Side-chain changes in a minibinder against a Treponema nuclease domain

An arginine stands out among the largely hydrophobic strand residues at the binding site of the target, a PD-(D/E)XK nuclease domain-containing protein from Treponema. All structures and effects described here come from computation, and none has been measured experimentally.

Target sequence: MDCIVQTETAVYIFEFKLGAKGSPDEAIAQIKEKNYAGKYASCGKPIMLIGASFDERKRTIKEWKAVGI

Starting binder sequence: GPPRYKITAKKSREDGKIRYKIELEYEPGSPPPPPPPPTTPTLTADVTIPGVDEDNKELLELIEENLVTILLIVFQLRQ

The two are predicted to dock like this:
């Protein structure tokens, strides 16, 4: 679990992959497999899972996907 | 011109984590981007990066360089 963003309305759990090491789909699968959301289940806010990959050459986010739970 | 953002961030370290308290707002007089809600020109967020150590330094740097993009993704998902 690489980054958590909490706002007044929701919790966003980010997992990042360096471009050669994985995809957004794999990152989301890891969030689910490790149950990173379990510690936020009682907070009363919706939880979003975001998997993202970095383009290491450009040093930017190359692509991302989001799933609500 | 394109919309511009003003970011205010307070960085702190606690218990092996890095935390940012972040306020993102549109520049005065610039139009909001199409995805944001029309009534809320700001985003306040608490960003936590757990488990910071020497083995993840490159990832930390990439996350910090891309904080604005991360917050824009969050802002887009609010809708």
């Amino acid at each position: 679990m690489d980054c958590i963003v909490q706002t007044e309305t929701a919790v966003y759990i980010f997992e990042f992959k360096l471009g050669a090491k994985g995809s957004p789909d794999e990152a989301i699968a890891q969030i689910k497999e490790k149950n990173y959301a379990g510690k936020y289940a009682s907070c009363g806010k919706p939880i979003m899972l975001i998997g993202a990959s970095f383009d290491e050459r450009k040093r930017t986010i190359k692509e991302w996907k989001a799933v609500g739970i | 011109g394109p919309p511009r953002y003003k970011i205010t961030a307070k960085k702190s370290r606690e218990d092996g984590k890095i935390r940012y308290k972040i306020e993102l707002e549109y520049e005065p007089g610039s139009p909001p981007p199409p995805p944001p809600p029309p009534t809320t020109p700001t985003l306040t967020a608490d960003v936590t990066i757990p488990g910071v150590d020497e083995d993840n330094k490159e990832l930390l740097e990439l996350i910090e360089e891309n904080l604005v993009t991360i917050l824009l993704i969050v802002f887009q998902l609010r809708q």

The 79-residue binder pairs its third strand with target I4 and Q6 through backbone hydrogen bonds. Its helix lies across target Y12, F14, F16, F54, I61 and W64 and forms salt bridges with the arginine, target R59. Residues belong to the binder unless labelled as the target's. Each design is compared with the baseline, the best sequence up to that point.

The first design combines T44K, T48I and R78E, and is a better predicted binder. Near the helix end, R78 only grazes target Y12, whereas E78 hydrogen-bonds to target T7, T9 and Y12. A carboxylate suits this cluster of hydroxyl groups and probably supplies the gain, although it is not tested alone. The two strand changes alter little. All three enter the baseline.

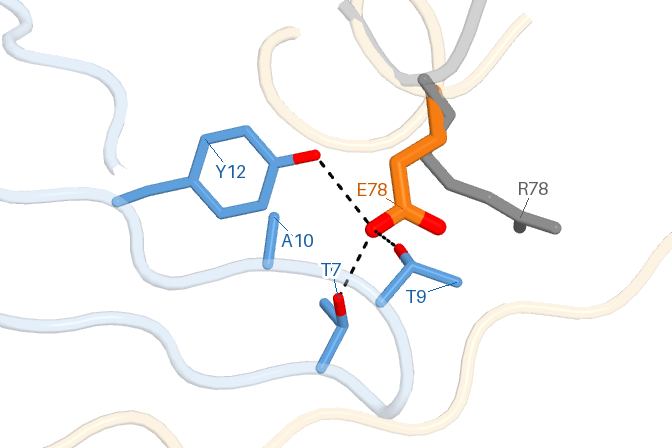
R78E beside target T7, T9 and Y12, with the old side chain gray, the new one orange and target residues blue. These views use one predicted model apiece and draw its polar contacts as dashes; some don't hold up in repeat predictions, and the text doesn't count them.

With L24F and E61R, the design ranks higher. Position 24, on the second strand, makes no lasting target contact, and R61 replaces a salt bridge to target R59 with a nearby like charge. Elsewhere, I48 gains contact with target Q6 and I73 with target F14, but the changed residues' own contacts do not explain the improvement. Both changes are kept.

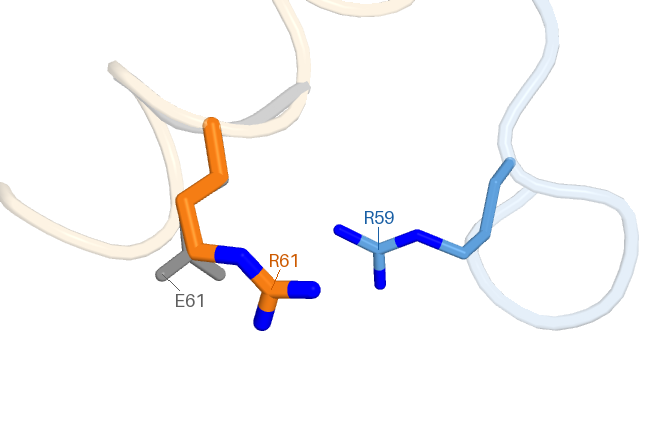
E61R and target R59.

A45L with L77A is expected to reduce affinity. L45 adds strand contact with target V5 and T7, but shortening helix residue 77 gives up target I50, W64 and A66, leaving only target Y12. Alanine is probably too small for this hydrophobic patch, and the baseline stands.

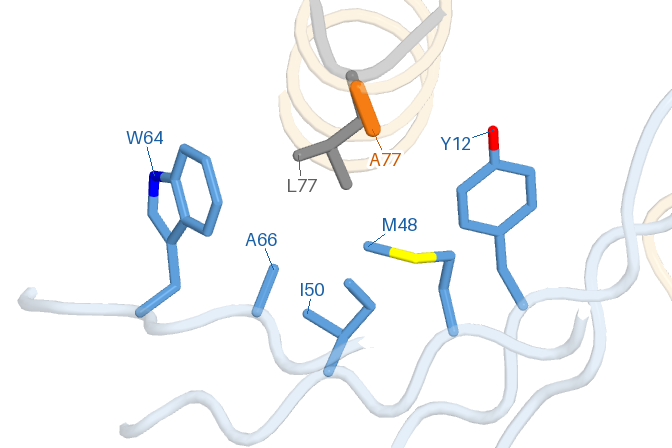
L77A among target Y12, M48, I50, W64 and A66.

Combining I48A, I70V and V74K gives a far poorer predicted binder. V74 sits against target V5, Y12 and F14, whereas lysine shifts to target T7 and Y12, plausibly because a long, charged side chain fits badly in that mostly nonpolar space. A48 also loses its side-chain contact with target Q6, while V70 still meets target F14 and F16. None is retained.

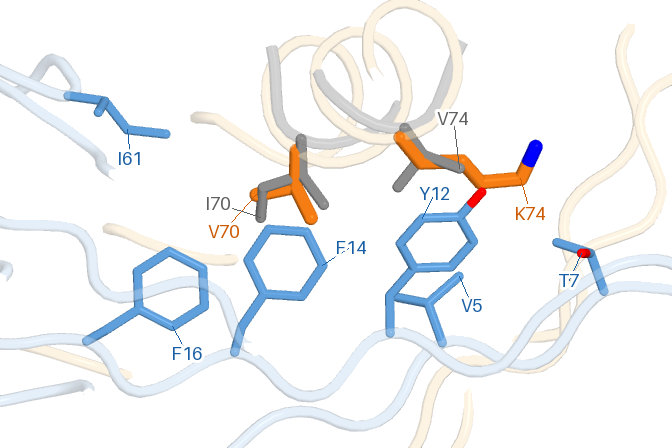
I70V and V74K near target V5, Y12, F14 and F16.

D46E and R61E together leave the ranking essentially unchanged. E46 preserves the backbone hydrogen bond to target Q6, and E61 restores the salt bridge to target R59. That this brings no clear gain suggests that position 61 matters little. The baseline keeps D46 and R61.

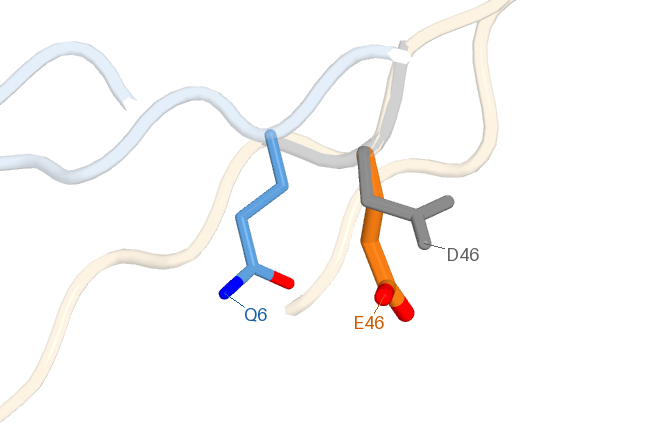
D46E beside target Q6.

The strand changes L43F, K44R and I49L are predicted to be tolerated, without benefit. F43 meets target T7 as leucine does, R44 stays as peripheral as lysine, and L49 reaches target C3 while I63 loses it. These similar side chains largely preserve the interface and are not adopted.

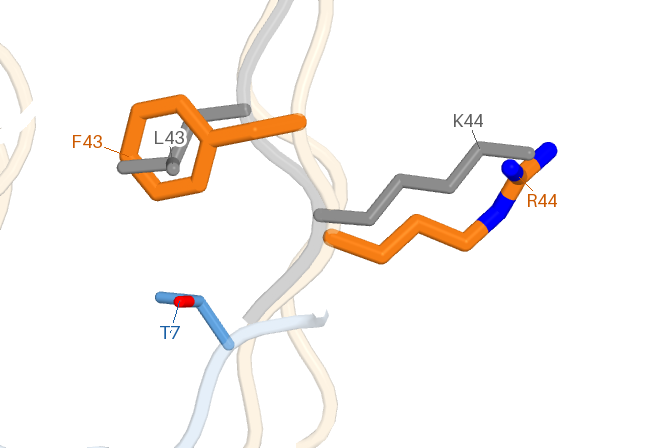
K44R and L43F near target T7.

A design carrying D46I and V74Y ranks far lower. I46 loses the backbone hydrogen bond to target Q6, and Y74, like the earlier lysine, leaves target V5 and F14 for target T7. Two chemically different replacements are displaced alike, which points to a size limit at position 74, though the disturbed strand pairing may share the blame. Both are discarded.

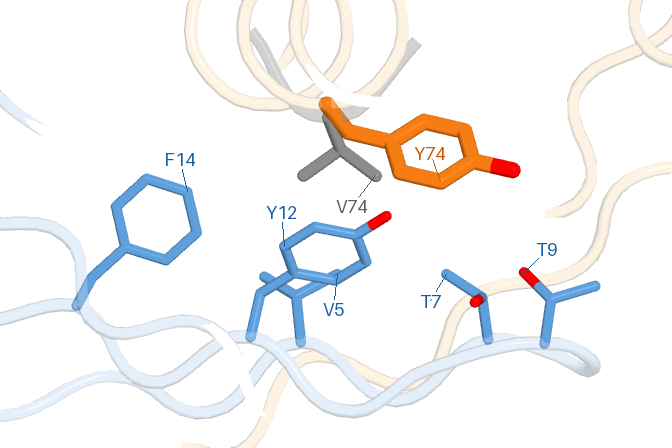
V74Y with target V5, T7, Y12 and F14.

L43M, I48M and R61L have no clear effect on predicted affinity. M43 still touches target T7, and M48 holds the backbone bond to target I4 while losing contact with target Q6. L61 removes the like charge near target R59, again suggesting a permissive position. The baseline is unchanged.

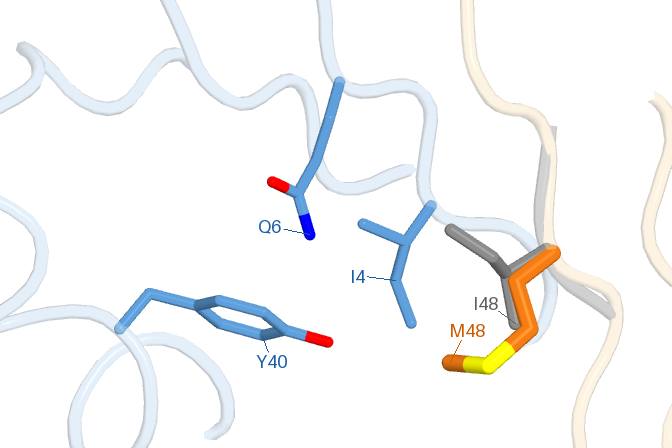
I48M near target I4, Q6 and Y40.

Introducing P50I and N66Y is expected to give a weaker binder. Loop residue 50 gains a backbone hydrogen bond to target D2, but Y66, in the helix, trades its contact and hydrogen bond with target I61 for a position closer to target R59 and T60. Target R59 also loses its salt bridge with E58 and its contact with L62. The ring may crowd a space that suits asparagine, and the pair is dropped.

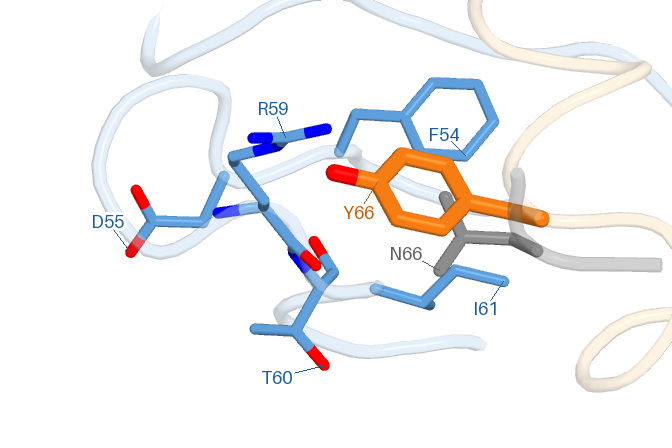
N66Y among target F54, R59, T60 and I61.

The combination of D46N, I70V and E78Y ranks lower. N46 maintains the strand pairing, but V70 no longer reaches target F16, and Y78 rests against target T9 with none of the glutamate's hydrogen bonds. Either loss could account for the decline, and the design is set aside.

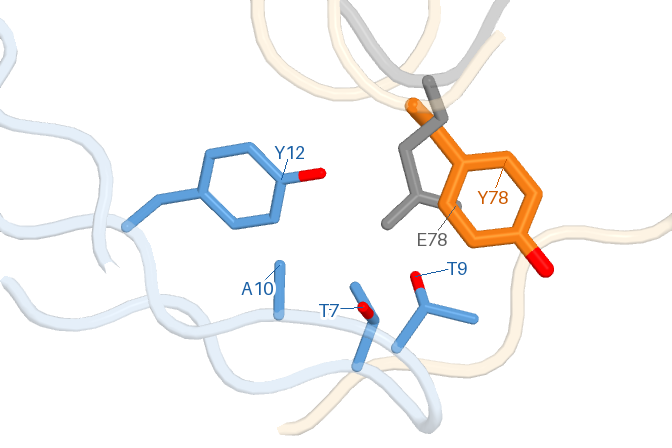
E78Y near target T7, T9 and Y12.

I48H, I49L and Q76S are together predicted to be damaging. H48 keeps its backbone bond to target I4 but loses target Q6, and S76 is too short for the glutamine's contact with target W64. Since leucine at 49 and the loss of target Q6 contact both occur in neutral designs, the histidine itself or the serine is the likelier cause. None is carried forward.

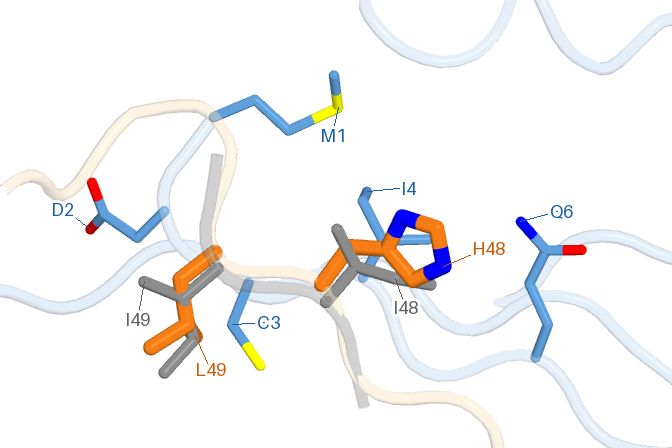
I48H and I49L beside target C3, I4 and Q6.

The helix changes L59I, I70T and E78D yield a poorer predicted binder. D78 preserves the hydrogen bonds to target T7, T9 and Y12, and I59 reaches target L18. The smaller, more polar T70 loses target F16, so weaker packing there is a plausible cause. The baseline remains.

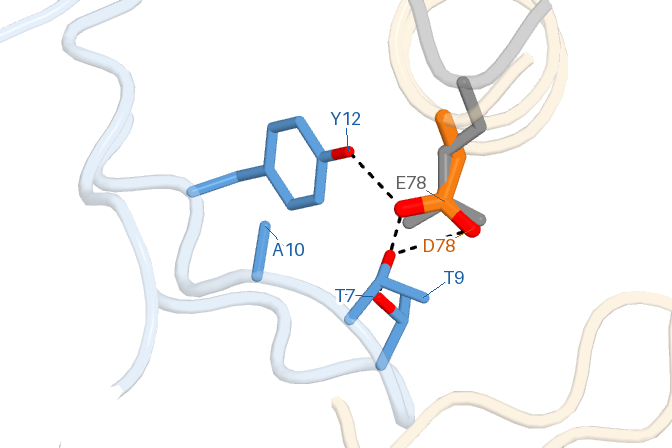
E78D with target T7, T9 and Y12.

When L62Y is paired with I63S, affinity is expected to fall. Y62 adds target L18 and E56 to the leucine's contacts with target F54 and R59, but S63 gives up close contact with target C3 and F16. Extra contact at the rim apparently cannot offset a lost hydrophobic side chain beside target F16. Neither change is kept.

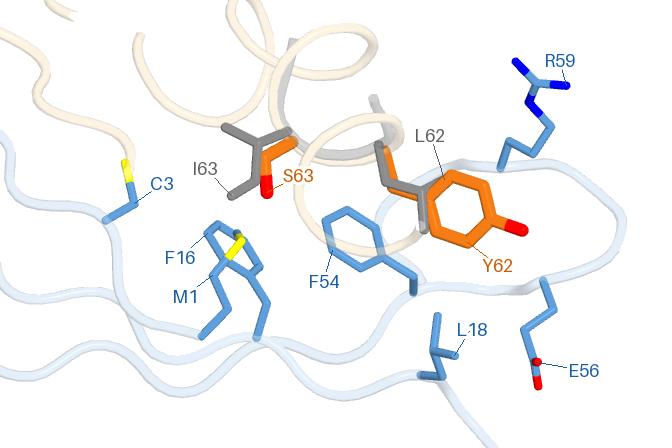
L62Y and I63S near target C3, F16, L18, F54 and R59.

P3S, I7M and G51N produce a design that is expected to be a stronger binder. Positions 3 and 51 lie in loops and position 7 in the first strand, and none touches the target consistently before or after. The contacts offer no explanation, although an effect on the binder's own fold is possible. This becomes the baseline.

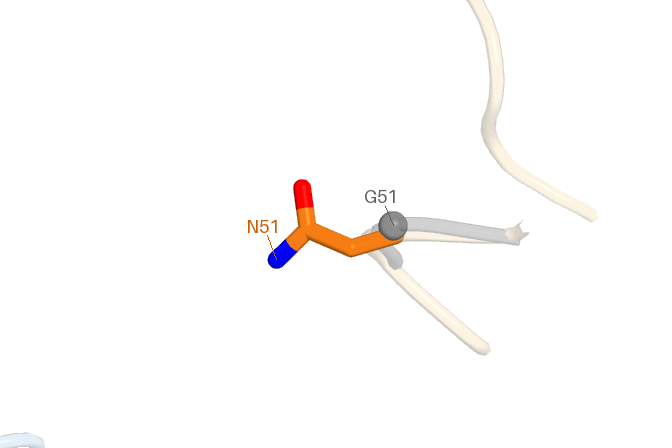
G51N, with no target residue close enough to be drawn.

A45G, V47Y and N66D are predicted to be severely damaging. G45 removes a side chain from the pairing strand, and Y47 adds bulk against target V5 and C3. D66 loses its packing against target I61 and its bond to the backbone of target R59, bonding to target T60 and I61 instead. Aspartate lacks asparagine's side-chain hydrogen-bond donor, which may matter, but the strand changes could contribute too. All are rejected.

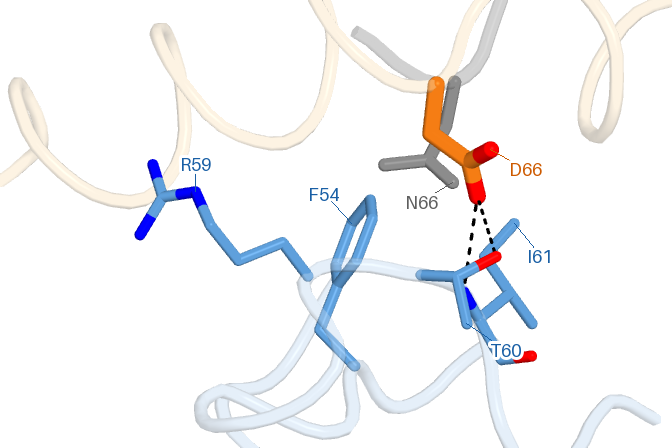
N66D among target F54, R59, T60 and I61.

With P31G, F75L and Q76L, the design ranks about level with the baseline. Positions 31 and 75 stay clear of the target, and L76 lies against target W64 as glutamine does. Set beside the earlier serine, this suggests that reach matters more than polarity at 76. The changes are not taken up.

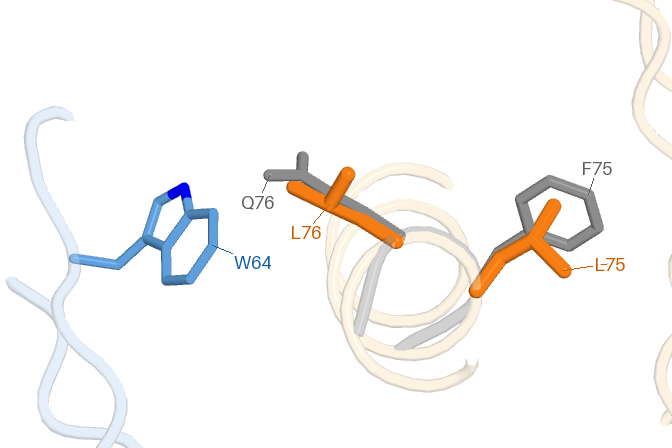
Q76L and F75L near target W64.

Changing P31G, N56D and K57P is predicted to be neutral. These residues, in loops and at the start of the helix, make no steady target contact in either form. D55 comes near the like-charged target D2 without evident cost, and the baseline stays.

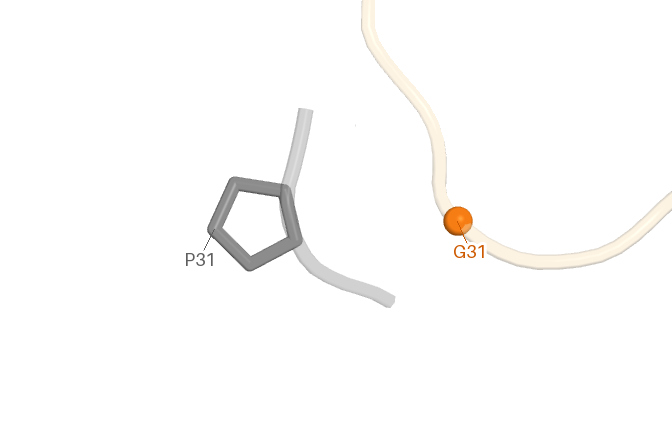
P31G, with the old binder laid onto the new pose and no target residue close enough to be drawn.

A45G, L62T and I73R make a weaker predicted binder. G45 again trims a marginal strand contact, and T62 exchanges packing against target R59 for a hydrogen bond. R73 keeps target W64 but loses target F14, while Q76 slips off target W64. A charge between these aromatic rings is probably unfavorable, and the design is not kept.

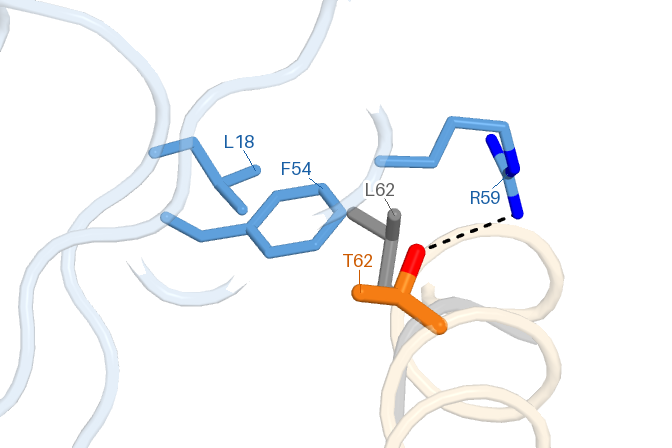
L62T near target L18, F54 and R59.

The best design overall carries P3S, I7M, L24F, T44K, T48I, G51N, E61R and R78E. It ranks far higher than the start, and its interface is predicted with confidence.

Final binder sequence: GPSRYKMTAKKSREDGKIRYKIEFEYEPGSPPPPPPPPTTPTLKADVIIPNVDEDNKELLRLIEENLVTILLIVFQLEQ

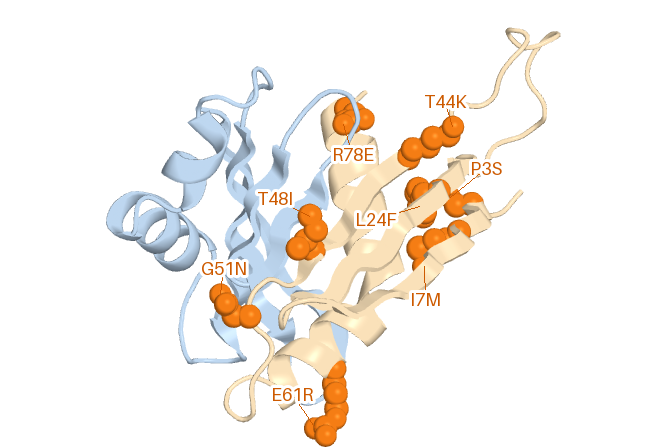
The final complex, with the target pale blue, the binder pale orange and side chains that differ from the start as orange spheres.

Because changes are made in groups, preferences at single positions remain inferences. The predictions favor a strand whose residues 46 and 48 pair with the backbone of target Q6 and I4, with V47 resting on target V5. Along the helix they favor aliphatic side chains: L62 at target F54, I63 and I70 at target F16, I73 between target F14 and W64, a compact V74 among target V5, Y12 and F14, and a full-sized L77 reaching target I50, W64 and A66. The favored polar groups are asparagine at 66, bonded to the backbone of target R59, and a carboxylate at 78 for the hydroxyls of target T7, T9 and Y12. E58 and E65 supply salt bridges to target R59, while positions 43, 44 and 61 appear permissive. The predictions argue against bulk or charge at 74, arginine at 73, tyrosine or aspartate at 66, and shortened side chains at 63, 70, 76 and 77.